Reshaping an antibody against a DsrE family protein

On this DsrE family protein from Pasteurellaceae, the antibody covers parts of two helices and the loops and strand beside them. One stretch of that surface is crowded with charged side chains, mostly acidic, while the other mixes isoleucines and an alanine with polar residues. Every structure here, and every gain, loss or neutral effect, is a computational estimate rather than a measurement.

The target sequence: MQKILFILNDSPYGGEKTFNGLRFAINLQEDHGKEVDIKLFCFSDSILSGLAGQNPNEGSNVQQLMDILIAQGAEVKLCTSCVKARGLLDAKLIDGVTLGTLDDVSDWTLWADKVISF

The starting antibody Fv: VH: EVQLQESGPGLVKPSQSLSLTCTVTGYSITSFLFDNWLRQLPGNKLEWMGYIFSETFTNYNPSLKRRISITRDTSKNQFFLQLNSVTTEDTATYYCARDRFTYHVTKDYWGQGTSVTVSS VL: DIQMTQTTSSLSASLGDRVTISCRASQDRGYRKNWYQQKPDGTVKLLIYYIDDLYSGVPSRFSGSGSGTDYSLTISNLDQDDIATYFCQQHSFLSMTFGGGTKLEIK

Predicted complex (target, then binder):
Amino acid sequence: MQKILFILNDSPYGGEKTFNGLRFAINLQEDHGKEVDIKLFCFSDSILSGLAGQNPNEGSNVQQLMDILIAQGAEVKLCTSCVKARGLLDAKLIDGVTLGTLDDVSDWTLWADKVISF
Amino acid sequence: EVQLQESGPGLVKPSQSLSLTCTVTGYSITSFLFDNWLRQLPGNKLEWMGYIFSETFTNYNPSLKRRISITRDTSKNQFFLQLNSVTTEDTATYYCARDRFTYHVTKDYWGQGTSVTVSS
Amino acid sequence: DIQMTQTTSSLSASLGDRVTISCRASQDRGYRKNWYQQKPDGTVKLLIYYIDDLYSGVPSRFSGSGSGTDYSLTISNLDQDDIATYFCQQHSFLSMTFGGGTKLEIK
């Protein structure tokens, strides 16, 4: 069992980093899900990936990627202070997404065998 | 105990739409389940048709993507199949199923199946 | 998508026997290889998930194995209740495919 922490930093739209991080995590669970245990922590603008109601006019829907990852069993947290700083404490989150703290990401970092940042 | 039951017409004319209802009863403690439609064609051929996870998250078998719609009504614990422009090749036993396959959770529930014949 | 092939369409065995049903995937990819039982009345139930994990309520005389492209279901100590058709499945959140089935008869 490989314990892998994904850390996202980039906005879900307007770039490819969050998209690539999510599809890599999804591919690991799809092909190797008995061998990997994935946790995902979102900092900065990547916390927008965890909001409900995403419906872009074009390109990949990042909420659908988040839904797949959670349905595959990944645990997902968004940085609380990053959410607060953006005025989003009252925003509806994707089912299964929770808020977390630096203590959570510290615990997850010590838990992980690998940490992958996007 | 979670139970699923398919209902709908057993006979549909070619070029019309096939509509089926899956009614879910019993106790379930999880909200992260996929609501699937499947069918068994002649020759024991099981085919996955698609699922709905939320109103904005559906996924369909590419072979059916232009003709299929799966929707749900959570207030009635029901989900629905609509298959448009049917032909005799759509004659099958249709199943609804509710599943979740993750590292930590495995749930799988099937209906009993309902026979649908497409004939003039 | 991954195609699943069961080349044996039917199999005859005696009560108490040990039988093995085979399935081949078209690609060595993914881990969600499952086995389903369909009784003669049409009832479908999951037996084995993720190659070798036993589903809740399934007797331990059912077992799964496999790696790469080759997968199998083993039924030990055959019982009258085991008269059924057995399907392998590749499960993916993107798609699902089933083998053609192997009908088991008790002689």

Antibody residues are marked HC for the heavy chain or LC for the light chain, and unmarked residues belong to the target. Numbering runs sequentially along each chain.

What happens with HC phenylalanine 32 to isoleucine, LC arginine 29 to threonine and LC tyrosine 31 to leucine?

Result: Predicted binding is greatly reduced. In the starting design, HC Phe32 rests against Ile70, Asp95 and Gly96, LC Arg29 forms a salt bridge with Asp31, and LC Tyr31 lies along Glu30 through Lys34. Losing a charge and two rings may weaken both sides of the interface, but the variant cannot be placed reliably.

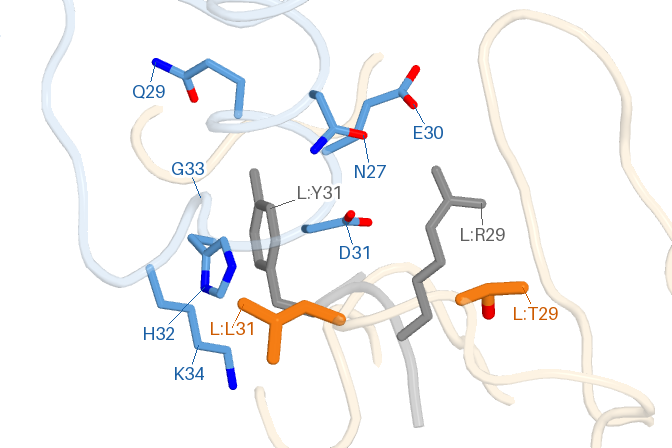
LC tyrosine 31 to leucine and LC arginine 29 to threonine near Glu30 through Lys34, with old side chains gray, new ones orange and target residues blue. These views use one predicted model apiece and draw its polar contacts as dashes; the text goes by what most predictions agree on, which may be fewer bonds.

How about LC arginine 32 to asparagine, LC tyrosine 50 to glutamate and LC phenylalanine 93 to glutamine?

Result: Predicted affinity falls sharply. Originally, LC Arg32 pairs with Glu30, LC Tyr50 holds Lys34, and LC Phe93 covers Ala71 and Gln72. The replacements give up a positive charge and aromatic surface, a plausible cost, though their own contacts are uncertain.

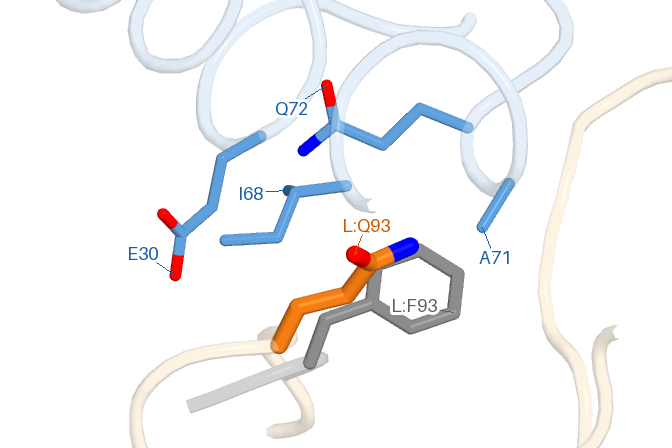
LC phenylalanine 93 to glutamine, with Glu30, Ile68, Ala71 and Gln72.

What follows from LC tyrosine 50 to aspartate, LC aspartate 52 to arginine and LC aspartate 53 to leucine?

Result: The set is computed to be strongly unfavorable. All three original residues engage Lys34, the aspartates through salt bridges. There is no dependable model of the new complex, but removing both partners and bringing arginine near a lysine probably hurts.

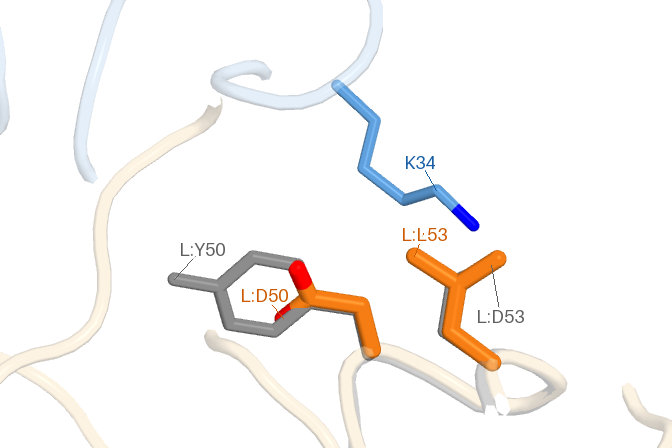
LC tyrosine 50 to aspartate and LC aspartate 53 to leucine beside Lys34, with the variant overlaid on the earlier pose.

What comes of HC histidine 104 to lysine, LC glycine 30 to lysine and LC phenylalanine 93 to tyrosine?

Result: Predicted binding is greatly improved, and this becomes the running best. HC His104 only grazes Asp37, whereas the longer, positive lysine forms a salt bridge with it. LC Lys30 lays a side chain against Asp31 and His32 where glycine has none, and the ring at LC 93 shifts from Ala71 and Gln72 to nonpolar Ile68. Any of these could contribute.

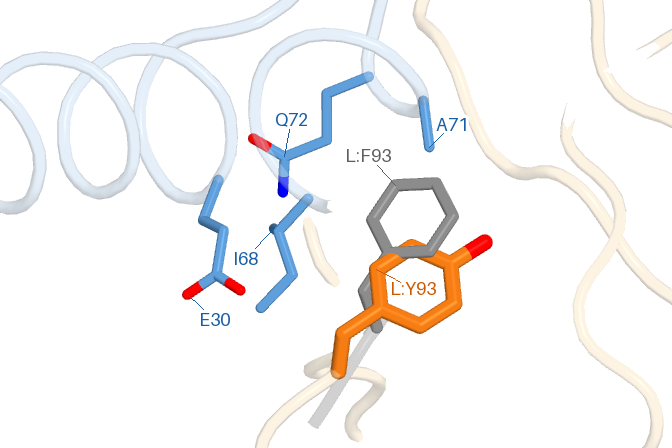
LC phenylalanine 93 to tyrosine, with Glu30, Ile68, Ala71 and Gln72.

What is the effect of HC glutamate 55 to glycine, HC phenylalanine 101 to isoleucine and HC valine 105 to isoleucine?

Result: Predicted binding is reduced. Only HC Phe101 reaches the target, brushing Gln72, and none of the replacements makes a lasting contact. The cost may be indirect: HC Thr56 loses its hydrogen bond to Gln64 and HC Phe57 leaves Asp67, although other contacts appear.

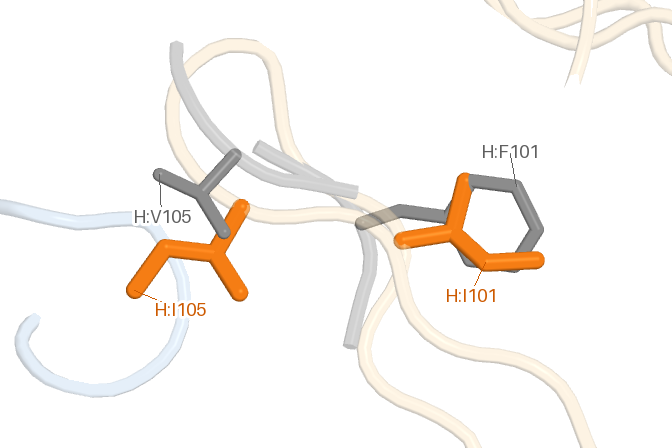
HC phenylalanine 101 to isoleucine and HC valine 105 to isoleucine, with no target residue close enough to draw.

How does the antibody respond to HC phenylalanine 32 to serine, HC aspartate 108 to alanine and LC methionine 96 to serine?

Result: Predicted affinity falls steeply. HC Phe32 covers Ile70, Ala71, Asp95 and Gly96, and serine here holds none of them. The other two positions have no stable target contact before or after, but might support the antibody's loops.

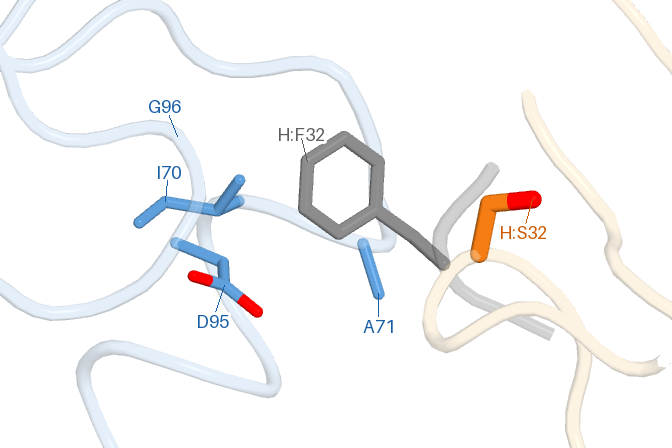
HC phenylalanine 32 to serine, with Ile70, Ala71, Asp95 and Gly96.

What if HC phenylalanine 32 to serine comes with LC lysine 30 to glycine and LC arginine 32 to asparagine?

Result: This trial is computed to be highly unfavorable. HC Ser32 again finds no partner. LC Gly30 trades packing against Asp31 and His32 for a backbone hydrogen bond to Asp31, and LC Asn32 scarcely reaches Glu30, where arginine rests. Shortening three side chains together probably sacrifices too much contact.

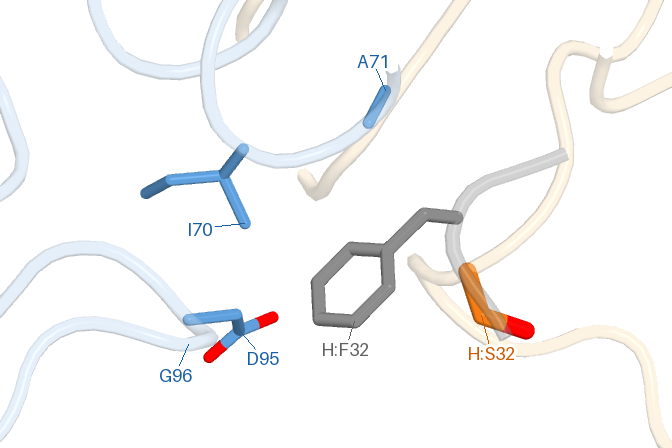
HC phenylalanine 32 to serine, shown near Ile70, Ala71, Asp95 and Gly96.

What about HC arginine 100 to lysine with LC arginine 32 to asparagine?

Result: Predicted binding is much reduced. HC Arg100 donates a hydrogen bond to the backbone of Ala71, while lysine merely brushes that residue, keeping the charge but lacking arginine's broad array of donors. LC Asn32 again loosens the contact with Glu30. Either loss could matter.

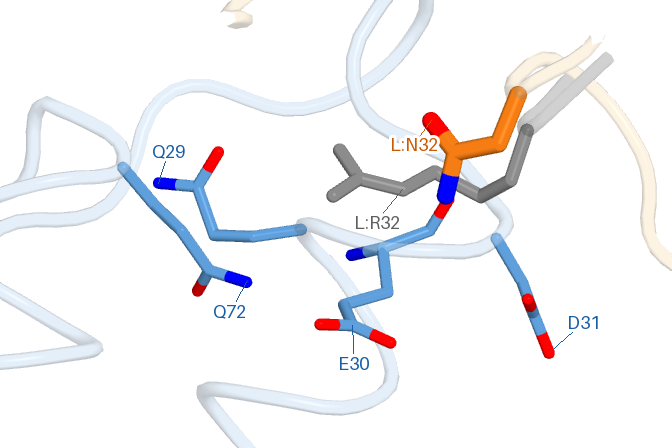
LC arginine 32 to asparagine, with Gln29, Glu30, Asp31 and Gln72.

Where do HC phenylalanine 32 to serine, HC leucine 33 to alanine and HC phenylalanine 53 to leucine lead?

Result: Predicted affinity rises, and all three join the running best. HC Ser32 gives up the ring's wider coverage, but now touches Ile70 and hydrogen bonds to the Ala71 backbone. HC Leu53 reaches Ile68 and Ala71 as well as the existing partner Asp67, and HC Ala33 just meets Ala71. The smaller neighbors may let the loops settle against the helix, which would explain why serine finds partners this time.

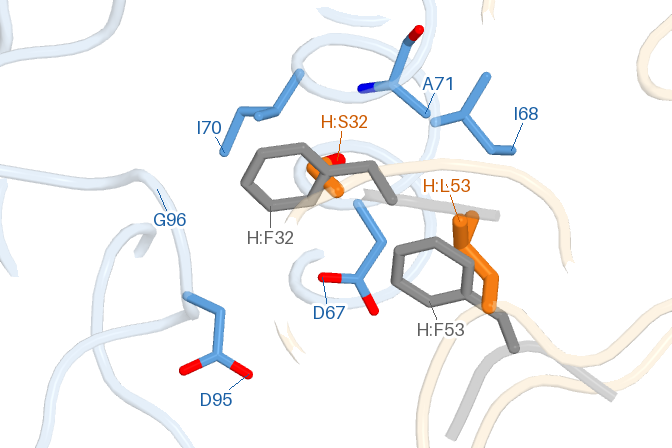
HC phenylalanine 32 to serine and HC phenylalanine 53 to leucine, with Asp67, Ile68, Ile70, Ala71 and Asp95.

How do HC threonine 30 to asparagine, HC leucine 53 to glutamine and HC serine 54 to glutamine fare?

Result: They are computed to be very unfavorable. Both glutamines hydrogen bond to Asp67, as HC Ser54 already does, but the leucine's packing against Ile68 and Ala71 disappears. HC Asn30 also loses a faint contact with Asp95. Polar contacts seem a poor exchange for covering that nonpolar patch.

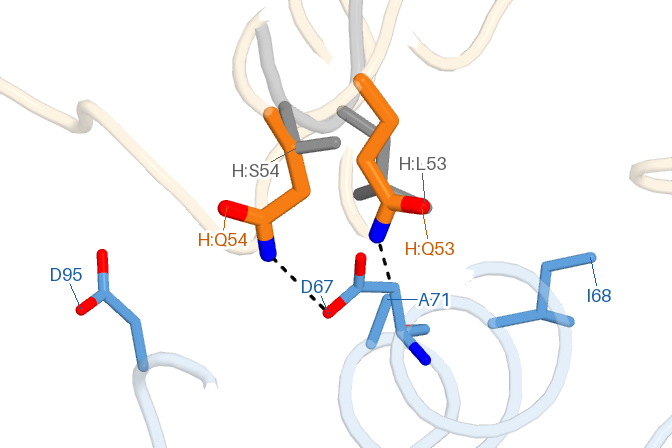
HC leucine 53 to glutamine and HC serine 54 to glutamine, with Asp67, Ile68, Ala71 and Asp95.

What changes with LC aspartate 52 to glutamine and LC aspartate 53 to glutamate?

Result: Predicted affinity falls. LC Glu53 preserves its salt bridge to Lys34, but neutral LC Gln52 cannot, and LC Tyr50 loses its backbone hydrogen bond to the same residue. The lysine appears to prefer two acidic partners.

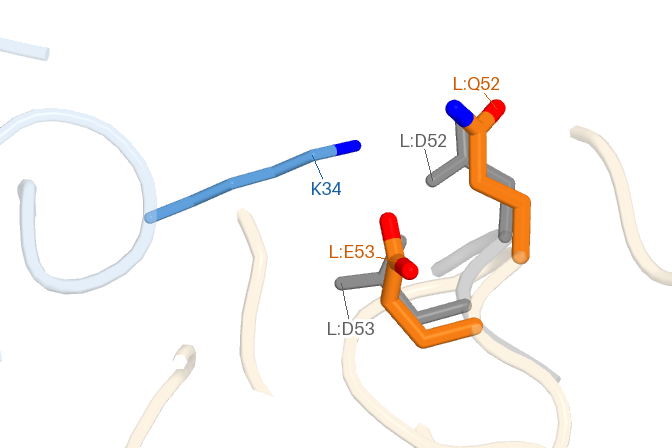
LC aspartate 52 to glutamine and LC aspartate 53 to glutamate beside Lys34.

And HC serine 32 to aspartate, LC aspartate 53 to tyrosine and LC tyrosine 93 to alanine?

Result: Predicted binding is reduced. HC Asp32 loses serine's contact with Ile70 and its bond to Ala71. LC Tyr53 lies against Lys34 without a salt bridge, and LC Ala93 keeps Ile68 but no longer packs against Ile26 or Glu30. Each is a plausible cost.

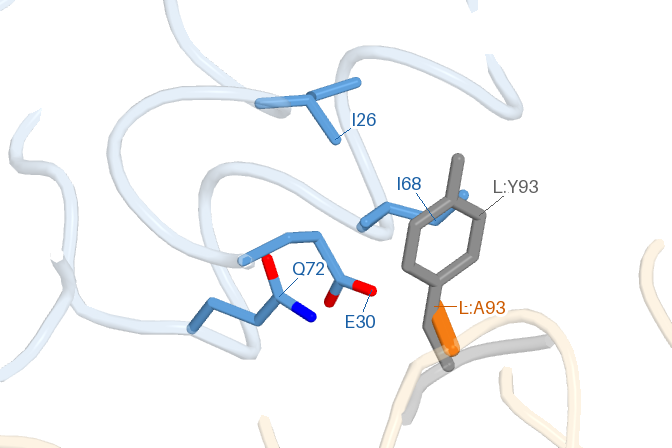
LC tyrosine 93 to alanine, with Ile26, Glu30, Ile68 and Gln72.

What do HC phenylalanine 101 to leucine and LC tyrosine 31 to lysine do?

Result: The pair is computed to be unfavorable. LC Lys31 swaps ring packing against Glu30 for a salt bridge with Glu35, HC Leu101 loses a glancing contact with Gln72, and the LC Tyr50 hydrogen bond to Lys34 breaks. Charged groups must shed water to pair, so the new bridge may not repay these losses.

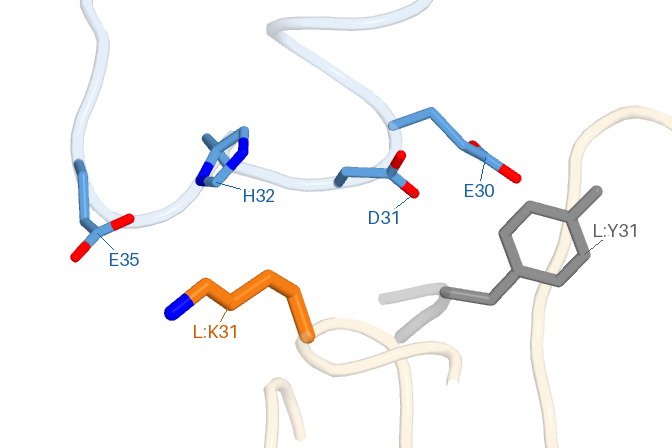
LC tyrosine 31 to lysine near Glu30, Asp31, His32 and Glu35, with the earlier antibody overlaid on the new pose.

What happens with HC glutamate 55 to glycine and HC phenylalanine 101 to isoleucine as a pair?

Result: Predicted binding is improved, and both enter the running best. Neither new residue holds the target, so direct contacts do not explain it. The loops may adjust, since HC Ser32 gains a backbone hydrogen bond to Asp95 and HC Phe57 moves from Ile68 to Asn61 and Gln63. The earlier trial containing this pair also mutates HC Val105 and starts from a different design, so either difference could explain the reversal.

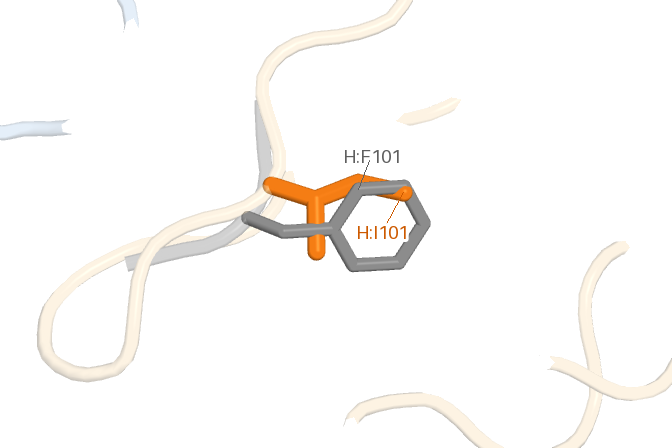
HC phenylalanine 101 to isoleucine, with no target residue near enough to show.

How about HC serine 54 to glycine, HC tyrosine 103 to lysine and LC arginine 32 to asparagine?

Result: Predicted binding is essentially unchanged, and the running best stays. HC 54 only skims Asp67 either way. HC Lys103 keeps tyrosine's contact with Met1 but puts a positive charge near Lys34, and LC Asn32 gives up a salt bridge and hydrogen bond to Glu30. New hydrogen bonds from HC Ser31 to Asp95 and HC Ser32 to Asp67 may compensate, though the balance is unclear.

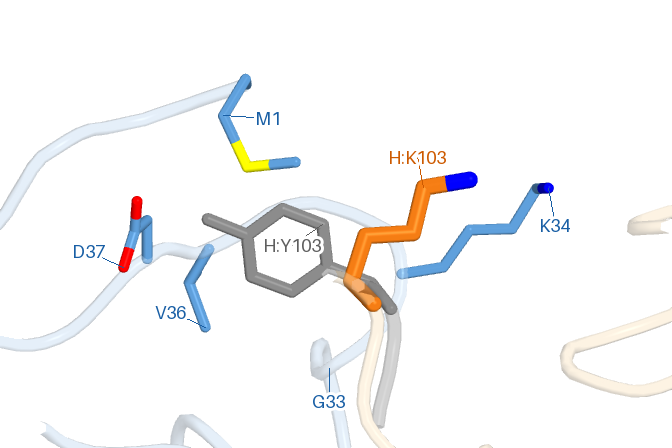
HC tyrosine 103 to lysine, with Met1, Gly33, Lys34, Val36 and Asp37.

The best design overall carries HC Ser32, Ala33, Leu53, Gly55, Ile101 and Lys104, along with LC Lys30 and Tyr93. Its predicted binding is greatly improved over the start, and its interface is modelled with confidence.

Its sequence: VH: EVQLQESGPGLVKPSQSLSLTCTVTGYSITSSAFDNWLRQLPGNKLEWMGYILSGTFTNYNPSLKRRISITRDTSKNQFFLQLNSVTTEDTATYYCARDRITYKVTKDYWGQGTSVTVSS VL: DIQMTQTTSSLSASLGDRVTISCRASQDRKYRKNWYQQKPDGTVKLLIYYIDDLYSGVPSRFSGSGSGTDYSLTISNLDQDDIATYFCQQHSYLSMTFGGGTKLEIK

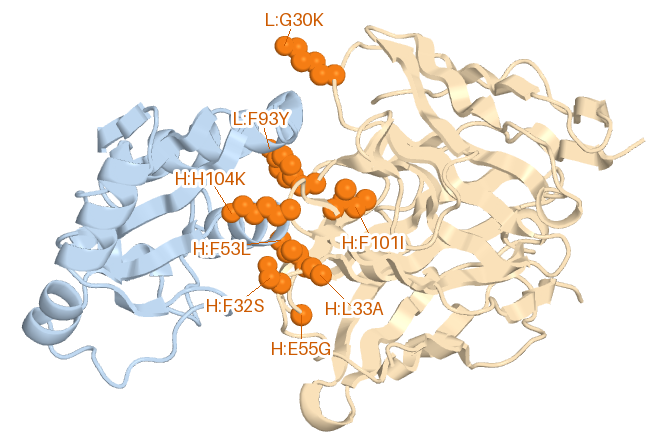
The whole final complex, with the target pale blue, the antibody pale orange and side chains that differ from the start as orange spheres.

On the charged stretch of this target, the predictions favor complementary partners: LC Asp52 and LC Asp53 around Lys34, LC Arg29 at Asp31, and HC Lys104 at Asp37. LC Lys30, LC Tyr31 and LC Tyr50 add long or aromatic side chains for packing. LC Arg32 pairs with Glu30, although one combination replaces it without a net predicted cost.

Around Ile68, Ile70 and Ala71, the predictions favor nonpolar cover from HC Leu53 and the ring of LC Tyr93, with HC Arg100 and HC Ser32 donating hydrogen bonds to the target's backbone. That serine appears in a favorable design only alongside smaller residues at HC 33 and HC 53.

Because the mutations come in groups, these preferences are inferences. They argue against removing the acids around Lys34, making HC 53 polar, or stripping away the light chain's contacting rings, even in exchange for a new salt bridge.